The target is a response regulator receiver protein from Katanobacteria, possibly a single domain of a larger protein. Binding to it is only computed here: no structure or outcome below has been measured.

Target sequence: MTKKCILIIEDEPDILMLYKEFLAGAGFDVTTATNGEEGLTKIQEKKYDLILMDVMMPKVDGLGVLQTLKDAGKKIPTIVMLSNLSHDEAVKEALALGAKDYVIKSEVNPDQLLEKIKKYLD

Starting design, a 68-residue minibinder: MSRAERRQQIKLNRQRIILATYLIEAKQEELRRDPGAARRILREIRTLQEIRGRFVAKFIRDVRLYLA

A model of the two together, with the target as the first chain:
């Protein structure tokens, strides 16, 4: 099996389905989670080559996931934040907590998103 | 919702519509190559069309509010 494994953490079902279909069609092995708590559980159960995580989620939000991983004292997996938020402080906080990159969803088209994802899988 | 936030929401939903359309077209091509899987592929297309329809409805609503 040469497929890279991606975890998508996104609470909106339609958006999650689009990303799942997009990444599966591009040749990735895709696992999904609908909130930060489920995401943390799946991160503990399996090693992923990349994690795509929305910031705004119920229960544990994306910054909360990053904070939890940092507090656990283990190496942070490769996490790219996908967000509607464009605030410089949110970007700084996510990166300080160990996120690899931060993408504003409204500013990238599908080809640009795929390009970014491939960058972090190589 | 501010006017700037509504504009950002419009852009976001436009990107989602573009992605859904891309996926539908890819599935239509898959159907041409593999008619033996037609029932599954057509079901997947219908699901994507329903998802796209919901984003189109949100997009239209947001544009109307933005221009009002």
């Amino acid at each position: 099996m040469t497929k890279k494994c991606i975890l998508i953490i996104e609470d909106e079902p339609d958006i999650l389905m689009l990303y799942k279909e997009f990444l599966a069609g591009a040749g990735f092995d895709v696992t999904t989670a609908t909130n930060g708590e489920e995401g943390l559980t799946k991160i503990q159960e399996k090693k992923y080559d990349l994690i795509l995580m929305d910031v705004m989620m119920p229960k544990v939000d994306g910054l909360g996931v990053l904070q939890t991983l940092k507090d656990a004292g283990k190496k942070i997996p490769t996490i790219v934040m996908l967000s509607n938020l464009s605030h410089d402080e949110a970007v700084k906080e996510a990166l300080a907590l160990g996120a690899k990159d931060y993408v504003i969803k409204s500013e990238v088209n599908p080809d640009q998103l795929l390009e970014k994802i491939k960058k972090y899988l190589d | 919702m501010s006017r700037a936030e509504r504009r950002q929401q419009i852009k976001l939903n436009r990107q989602r519509i573009i992605l859904a359309t891309y996926l539908i077209e890819a599935k239509q091509e898959e159907l041409r190559r593999d008619p033996g899987a037609a029932r599954r592929i057509l079901r997947e297309i219908r699901t994507l069309q329903e998802i796209r329809g919901r984003f189109v409805a949100k997009f239209i609503r947001d544009v109307r509010l933005y221009l009002a």

The binder meets the target with two helices. On helix 1, L19, Y22 and L23 cover a patch formed by target L18, E21, F22 and P110, and K27 makes a salt bridge with E21. Nearer the start of that helix, Q8 hydrogen-bonds to the backbone of target N84, L12 rests against N84, K105 and S106, and R16 lies on I15. From helix 2, I51 and F55 cover target D14, I15, M17 and L18, while R54 pairs with D14. Each round edits the baseline, the best design so far.

Round 1 makes Q9K and L12M on helix 1, and the design ranks about the same. Position 9 has no lasting contact with the target as either residue. The methionine keeps target N84 but lets go of K105 and S106, which suggests some tolerance at this edge. The starting design remains the baseline.

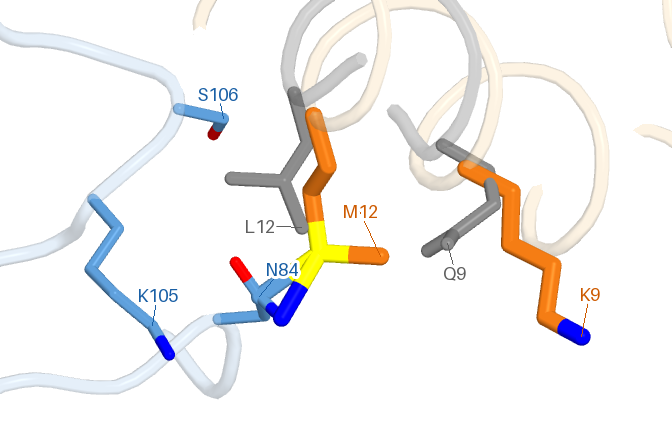
L12M and Q9K with target N84, K105 and S106; in close-ups, old side chains are gray, new ones orange and target residues blue. Throughout, dashed lines are the polar contacts of just the one model drawn; a bond that most other predictions lack is treated as absent in the text.

Round 2 tries A20K on helix 1, which is predicted to weaken binding greatly. The alanine only grazes target L18, and the lysine variant cannot be placed reliably. A long, charged side chain probably fits poorly beside that leucine. Alanine stays.

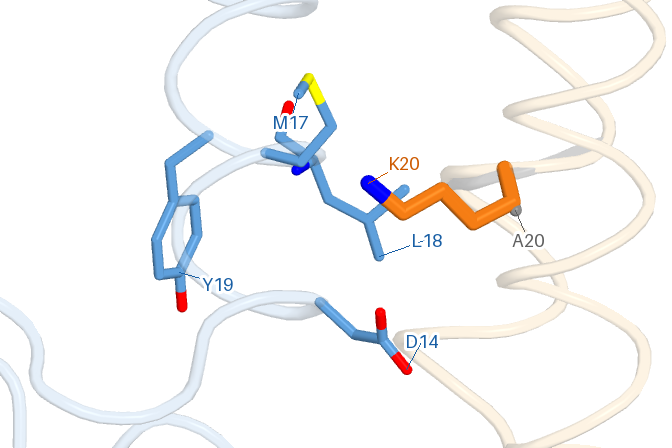
A20K, overlaid on the baseline's pose, with target D14, M17, L18 and Y19.

In round 3, I18L and L19K on helix 1 come out far behind in the prediction. Binder I18 just brushes target P110, whereas L19 nestles against L18, F22 and P110. The variant has no dependable binding geometry. Burying a charge in that oily patch is the likelier problem, though the edits are not separated. Both are dropped.

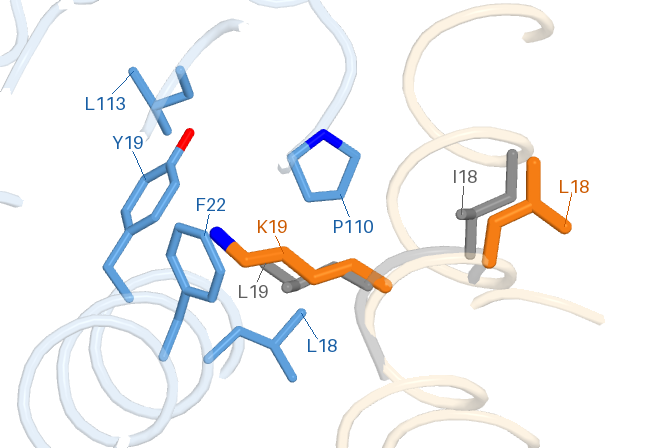
L19K and I18L, overlaid on the baseline's pose, with target L18, Y19, F22, P110 and L113.

Round 4 brings R54W to helix 2 and ranks far worse. Arginine forms a salt bridge with target D14, which a neutral, bulky tryptophan cannot do. That may be why the prediction finds no convincing arrangement for the complex. The edit is discarded.

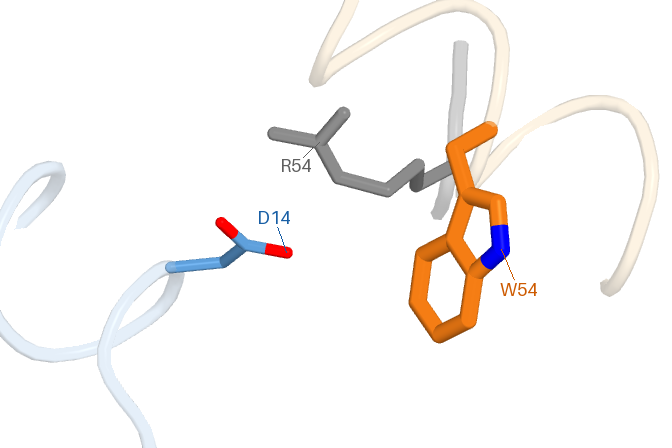
R54W with target D14.

Round 5 pairs L12F with K27L on helix 1, and is predicted to impair binding severely. The baseline has L12 against target N84, K105 and S106, and K27 bridged to E21. The variant's placement is uncertain, so crowding by the ring, loss of the charge, or both could be responsible. Neither edit is kept.

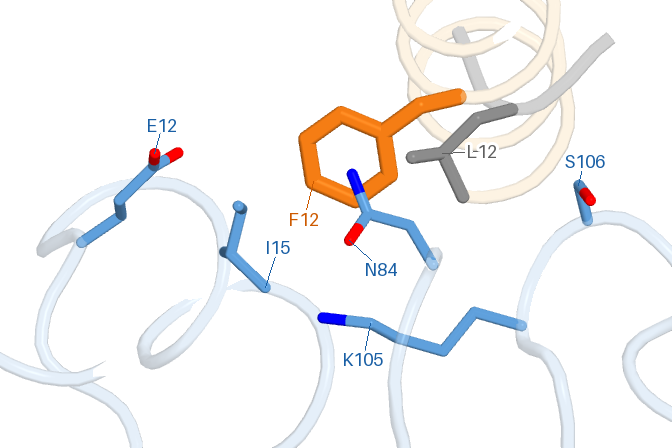
L12F with target E12, I15, N84, K105 and S106.

With Y22F on helix 1 and F55W on helix 2, round 6 is far inferior by the score. Binder Y22 lies against target F22, and F55 against D14, I15 and L18. One edit removes a hydroxyl and the other enlarges a ring, perhaps beyond the room available, but no trustworthy model emerges to tell their effects apart. The baseline stands.

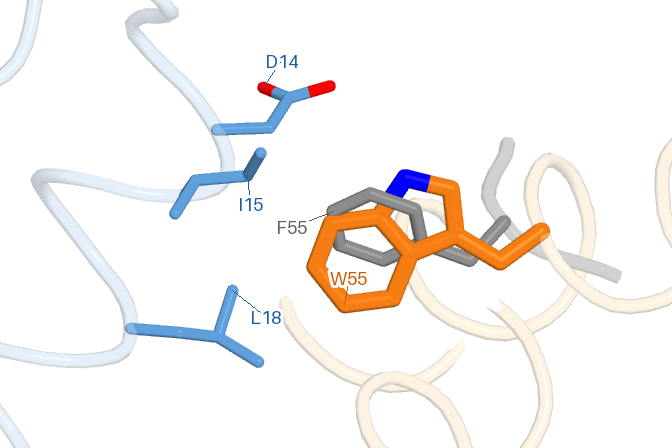
F55W with target D14, I15 and L18.

Round 7 makes L48F on helix 2, which is predicted to strengthen binding greatly. Leucine hardly reaches target L18, while phenylalanine settles against both L18 and E21, so the larger ring seems to fill spare space. Elsewhere, binder K11 and R16 gain salt bridges with target E107 and E12, respectively, and K27 loses its bridge to E21. This design becomes the baseline.

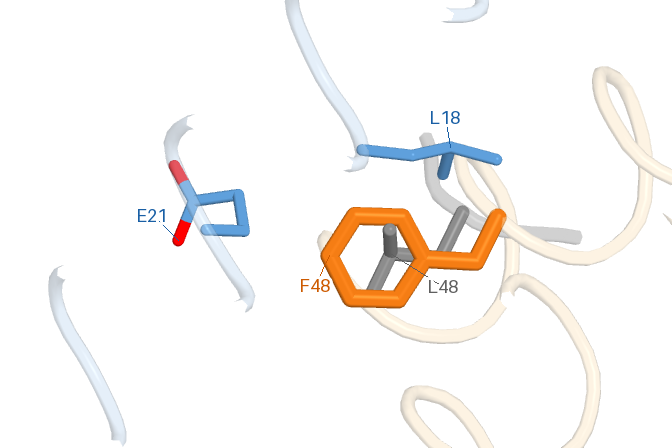
L48F with target L18 and E21.

K58R on helix 2, in round 8, leaves predicted binding essentially unchanged. Lysine has no regular partner, and arginine finds a salt bridge with target E12. However, the bridge from binder K11 to target E107 disappears, so gain and loss may cancel. K58 is retained.

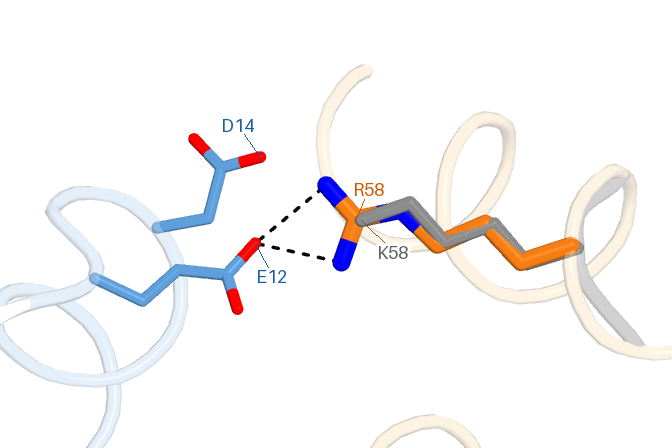
K58R with target E12 and D14.

Round 9 combines L23Q on helix 1 with F55L on helix 2, and ranks far worse. Glutamine keeps target E21 and F22 but loses L18. The smaller leucine at 55 loses target D14 and only skims I15 and L18. Binder A20 and F48 gain contact with target L18 and M17, respectively, apparently too little to offset the thinner hydrophobic cover. The pair is rejected, with each edit's share unknown.

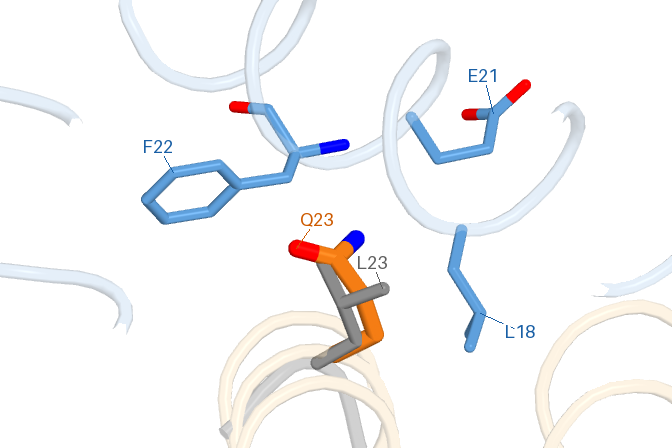
L23Q with target L18, E21 and F22.

In round 10, R16M on helix 1 and T47E on helix 2 come out far ahead in the prediction. R16 has a salt bridge with target E12 and touches I15, but also sits near the like charge of K105. Methionine gives up the bridge, avoids the repulsion and spreads across target I15, L18 and Y19. Position 47 goes from faint contact with target M17 to nothing persistent.

Elsewhere, binder Q8 gains a backbone hydrogen bond to target N84, and A20 closes on L18 as F48 leaves it. The methionine's hydrophobic fit is the more plausible source of the gain, although neither edit is tested alone. Both join L48F in the baseline.

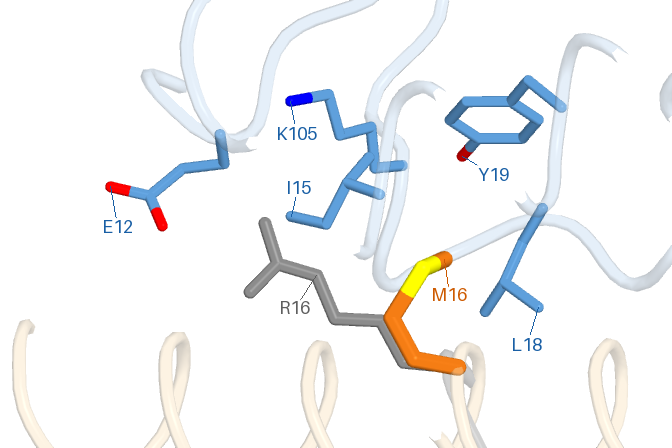
R16M with target E12, I15, L18, Y19 and K105.

Round 11 puts Q15N and Q28R on helix 1, and is inferior by the score. Q15 rests on target S106, while the shorter asparagine hydrogen-bonds to the backbone of K105 and V108. Position 28 stays clear of the target either way. Binder K11 picks up target S106, but Q8 loses its backbone bond to N84. The new bonds may not repay that shift, though the contacts give no clear verdict. Neither edit carries forward.

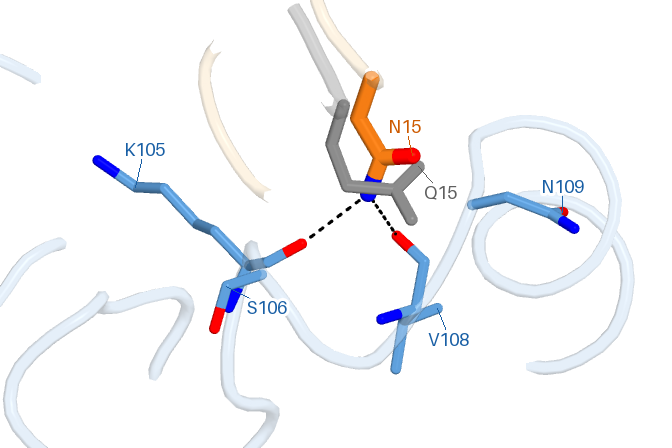
Q15N with target K105, S106, V108 and N109.

L19A on helix 1 and F55Y on helix 2 make up round 12, and are predicted to weaken binding sharply. L19 spans target L18, Y19, F22 and P110; alanine manages only a light touch on L18 and P110. Tyrosine at 55 keeps target D14 but loses I15 and L18. Binder K11 and Q15 gain contacts around target S106, V108 and N109, while Q8 loses its backbone bond to N84. Both edits strip hydrophobic contact, so either could be costly. The baseline holds.

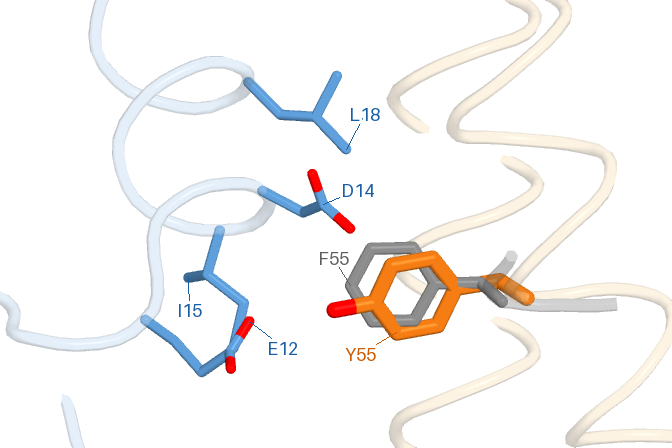
F55Y with target E12, D14, I15 and L18.

Round 13 tries Y22D on helix 1, and it ranks worse. Tyrosine leans on target F22, whereas the short, charged aspartate holds on to nothing. Binder Q15 gains target N109, which seems not to replace the lost ring contact. Tyrosine stays.

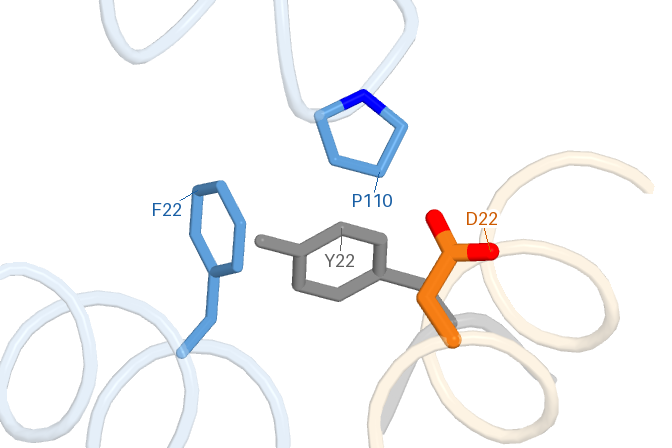
Y22D with target F22 and P110.

Round 14's edit, L23G on helix 1, is predicted to impair binding badly. Leucine covers target L18, E21 and F22, and glycine loses them all, although binder F48 regains L18. Removing the side chain probably leaves a gap, and glycine may also loosen the helix. The edit is set aside.

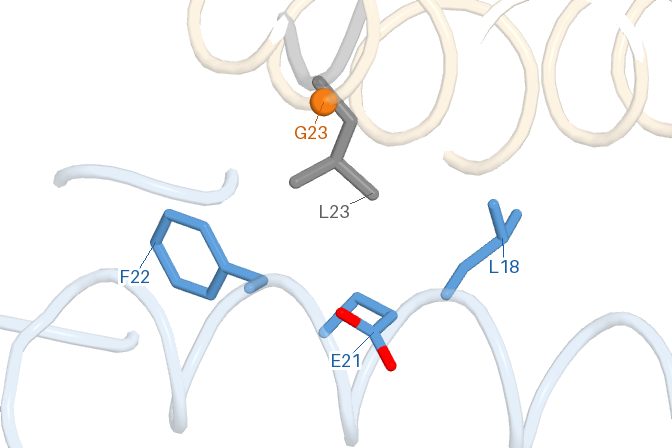
L23G with target L18, E21 and F22.

Round 15 joins Y22K on helix 1 to F55Y on helix 2, and comes out far behind in the prediction. Lysine keeps target F22, adds P110 and forms a salt bridge with D111, while binder Q15 gains N109. Tyrosine at 55 hydrogen-bonds to target E12 and keeps D14, but again loses I15 and L18. Its hydroxyl may draw the ring off the hydrophobic surface, though F55Y is never tested alone. Both edits are dropped.

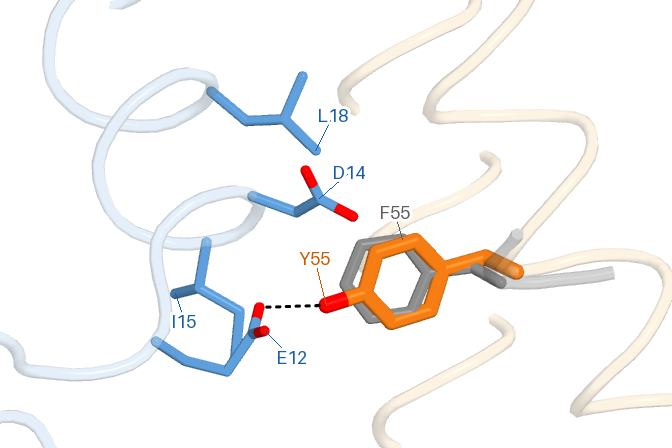
F55Y with target E12, D14, I15 and L18.

In round 16, R54Q on helix 2 is far inferior by the score. The salt bridge to target D14 shrinks to a glancing contact. Other links go too: binder Q8's backbone bond to target N84, K11's bridge to E107 and F55's contact with L18. Since tryptophan also fares poorly here, the charge pair likely helps seat the whole binder. R54 remains.

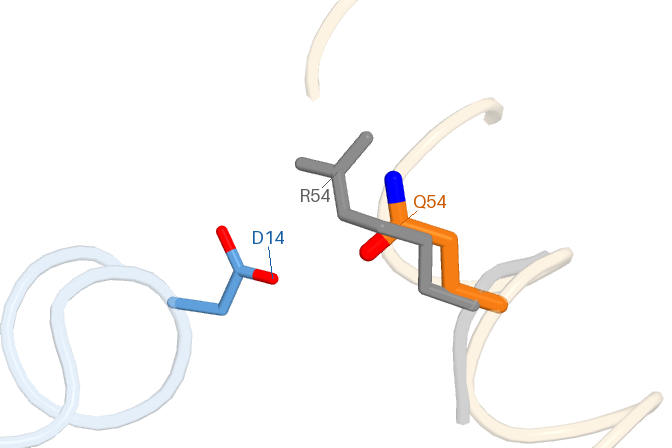
R54Q with target D14.

Round 17 makes Y22R on helix 1, which is predicted to weaken binding. Arginine still touches target F22 and adds a salt bridge with D111, and binder Q15 gains N109. The contacts alone do not explain the decline; perhaps a flexible, charged chain is a poorer partner for the target's ring than tyrosine is. The edit is not adopted.

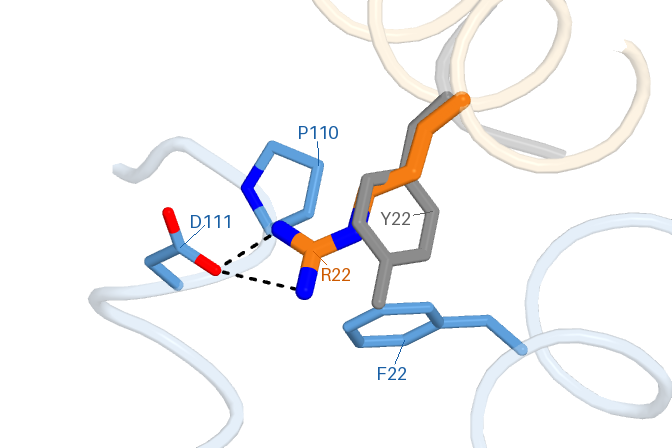
Y22R with target F22, P110 and D111.

The best design overall is the one from round 10, carrying R16M, T47E and L48F. It ranks far better than the start, and its interface is predicted with confidence.

Final design: MSRAERRQQIKLNRQMIILATYLIEAKQEELRRDPGAARRILREIREFQEIRGRFVAKFIRDVRLYLA

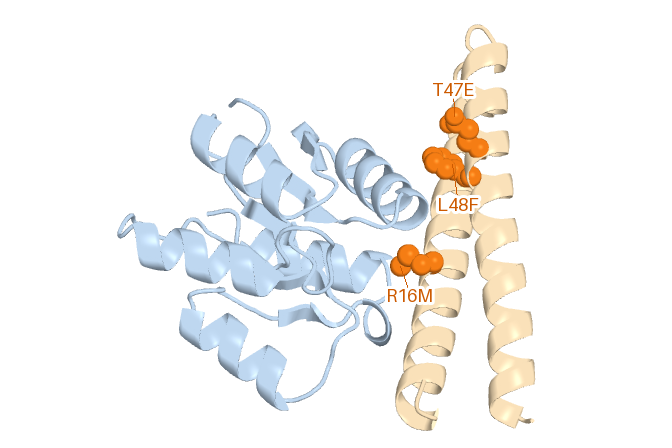
The final complex, with the target pale blue, the binder pale orange and side chains that differ from the start as orange spheres.

For this target, the predictions favor close hydrophobic cover of I15, L18, Y19 and F22. On the binder, that means leucines at 19 and 23, methionine at 16 and phenylalanine at 55, alongside the unedited I51. Phenylalanine does better than leucine at 48, beside target E21, and tyrosine does better than aspartate or arginine at 22, against target F22. The evidence for 16, 19 and 55 comes from paired edits, so it is less direct.

Among polar contacts, the predictions most clearly favor arginine at binder position 54, facing target D14. At the edge, binder Q8 hydrogen-bonds to target N84, S86 and S106, and K11 pairs with E107, though neither is edited.

The changes to avoid, by these predictions, are shrinking or adding polarity to the central hydrophobic side chains, replacing the small A20 with lysine, and removing the charge at 54. New salt bridges or hydrogen bonds at the rim bring no predicted gain in these rounds, so they look like a poor trade for a good hydrophobic fit.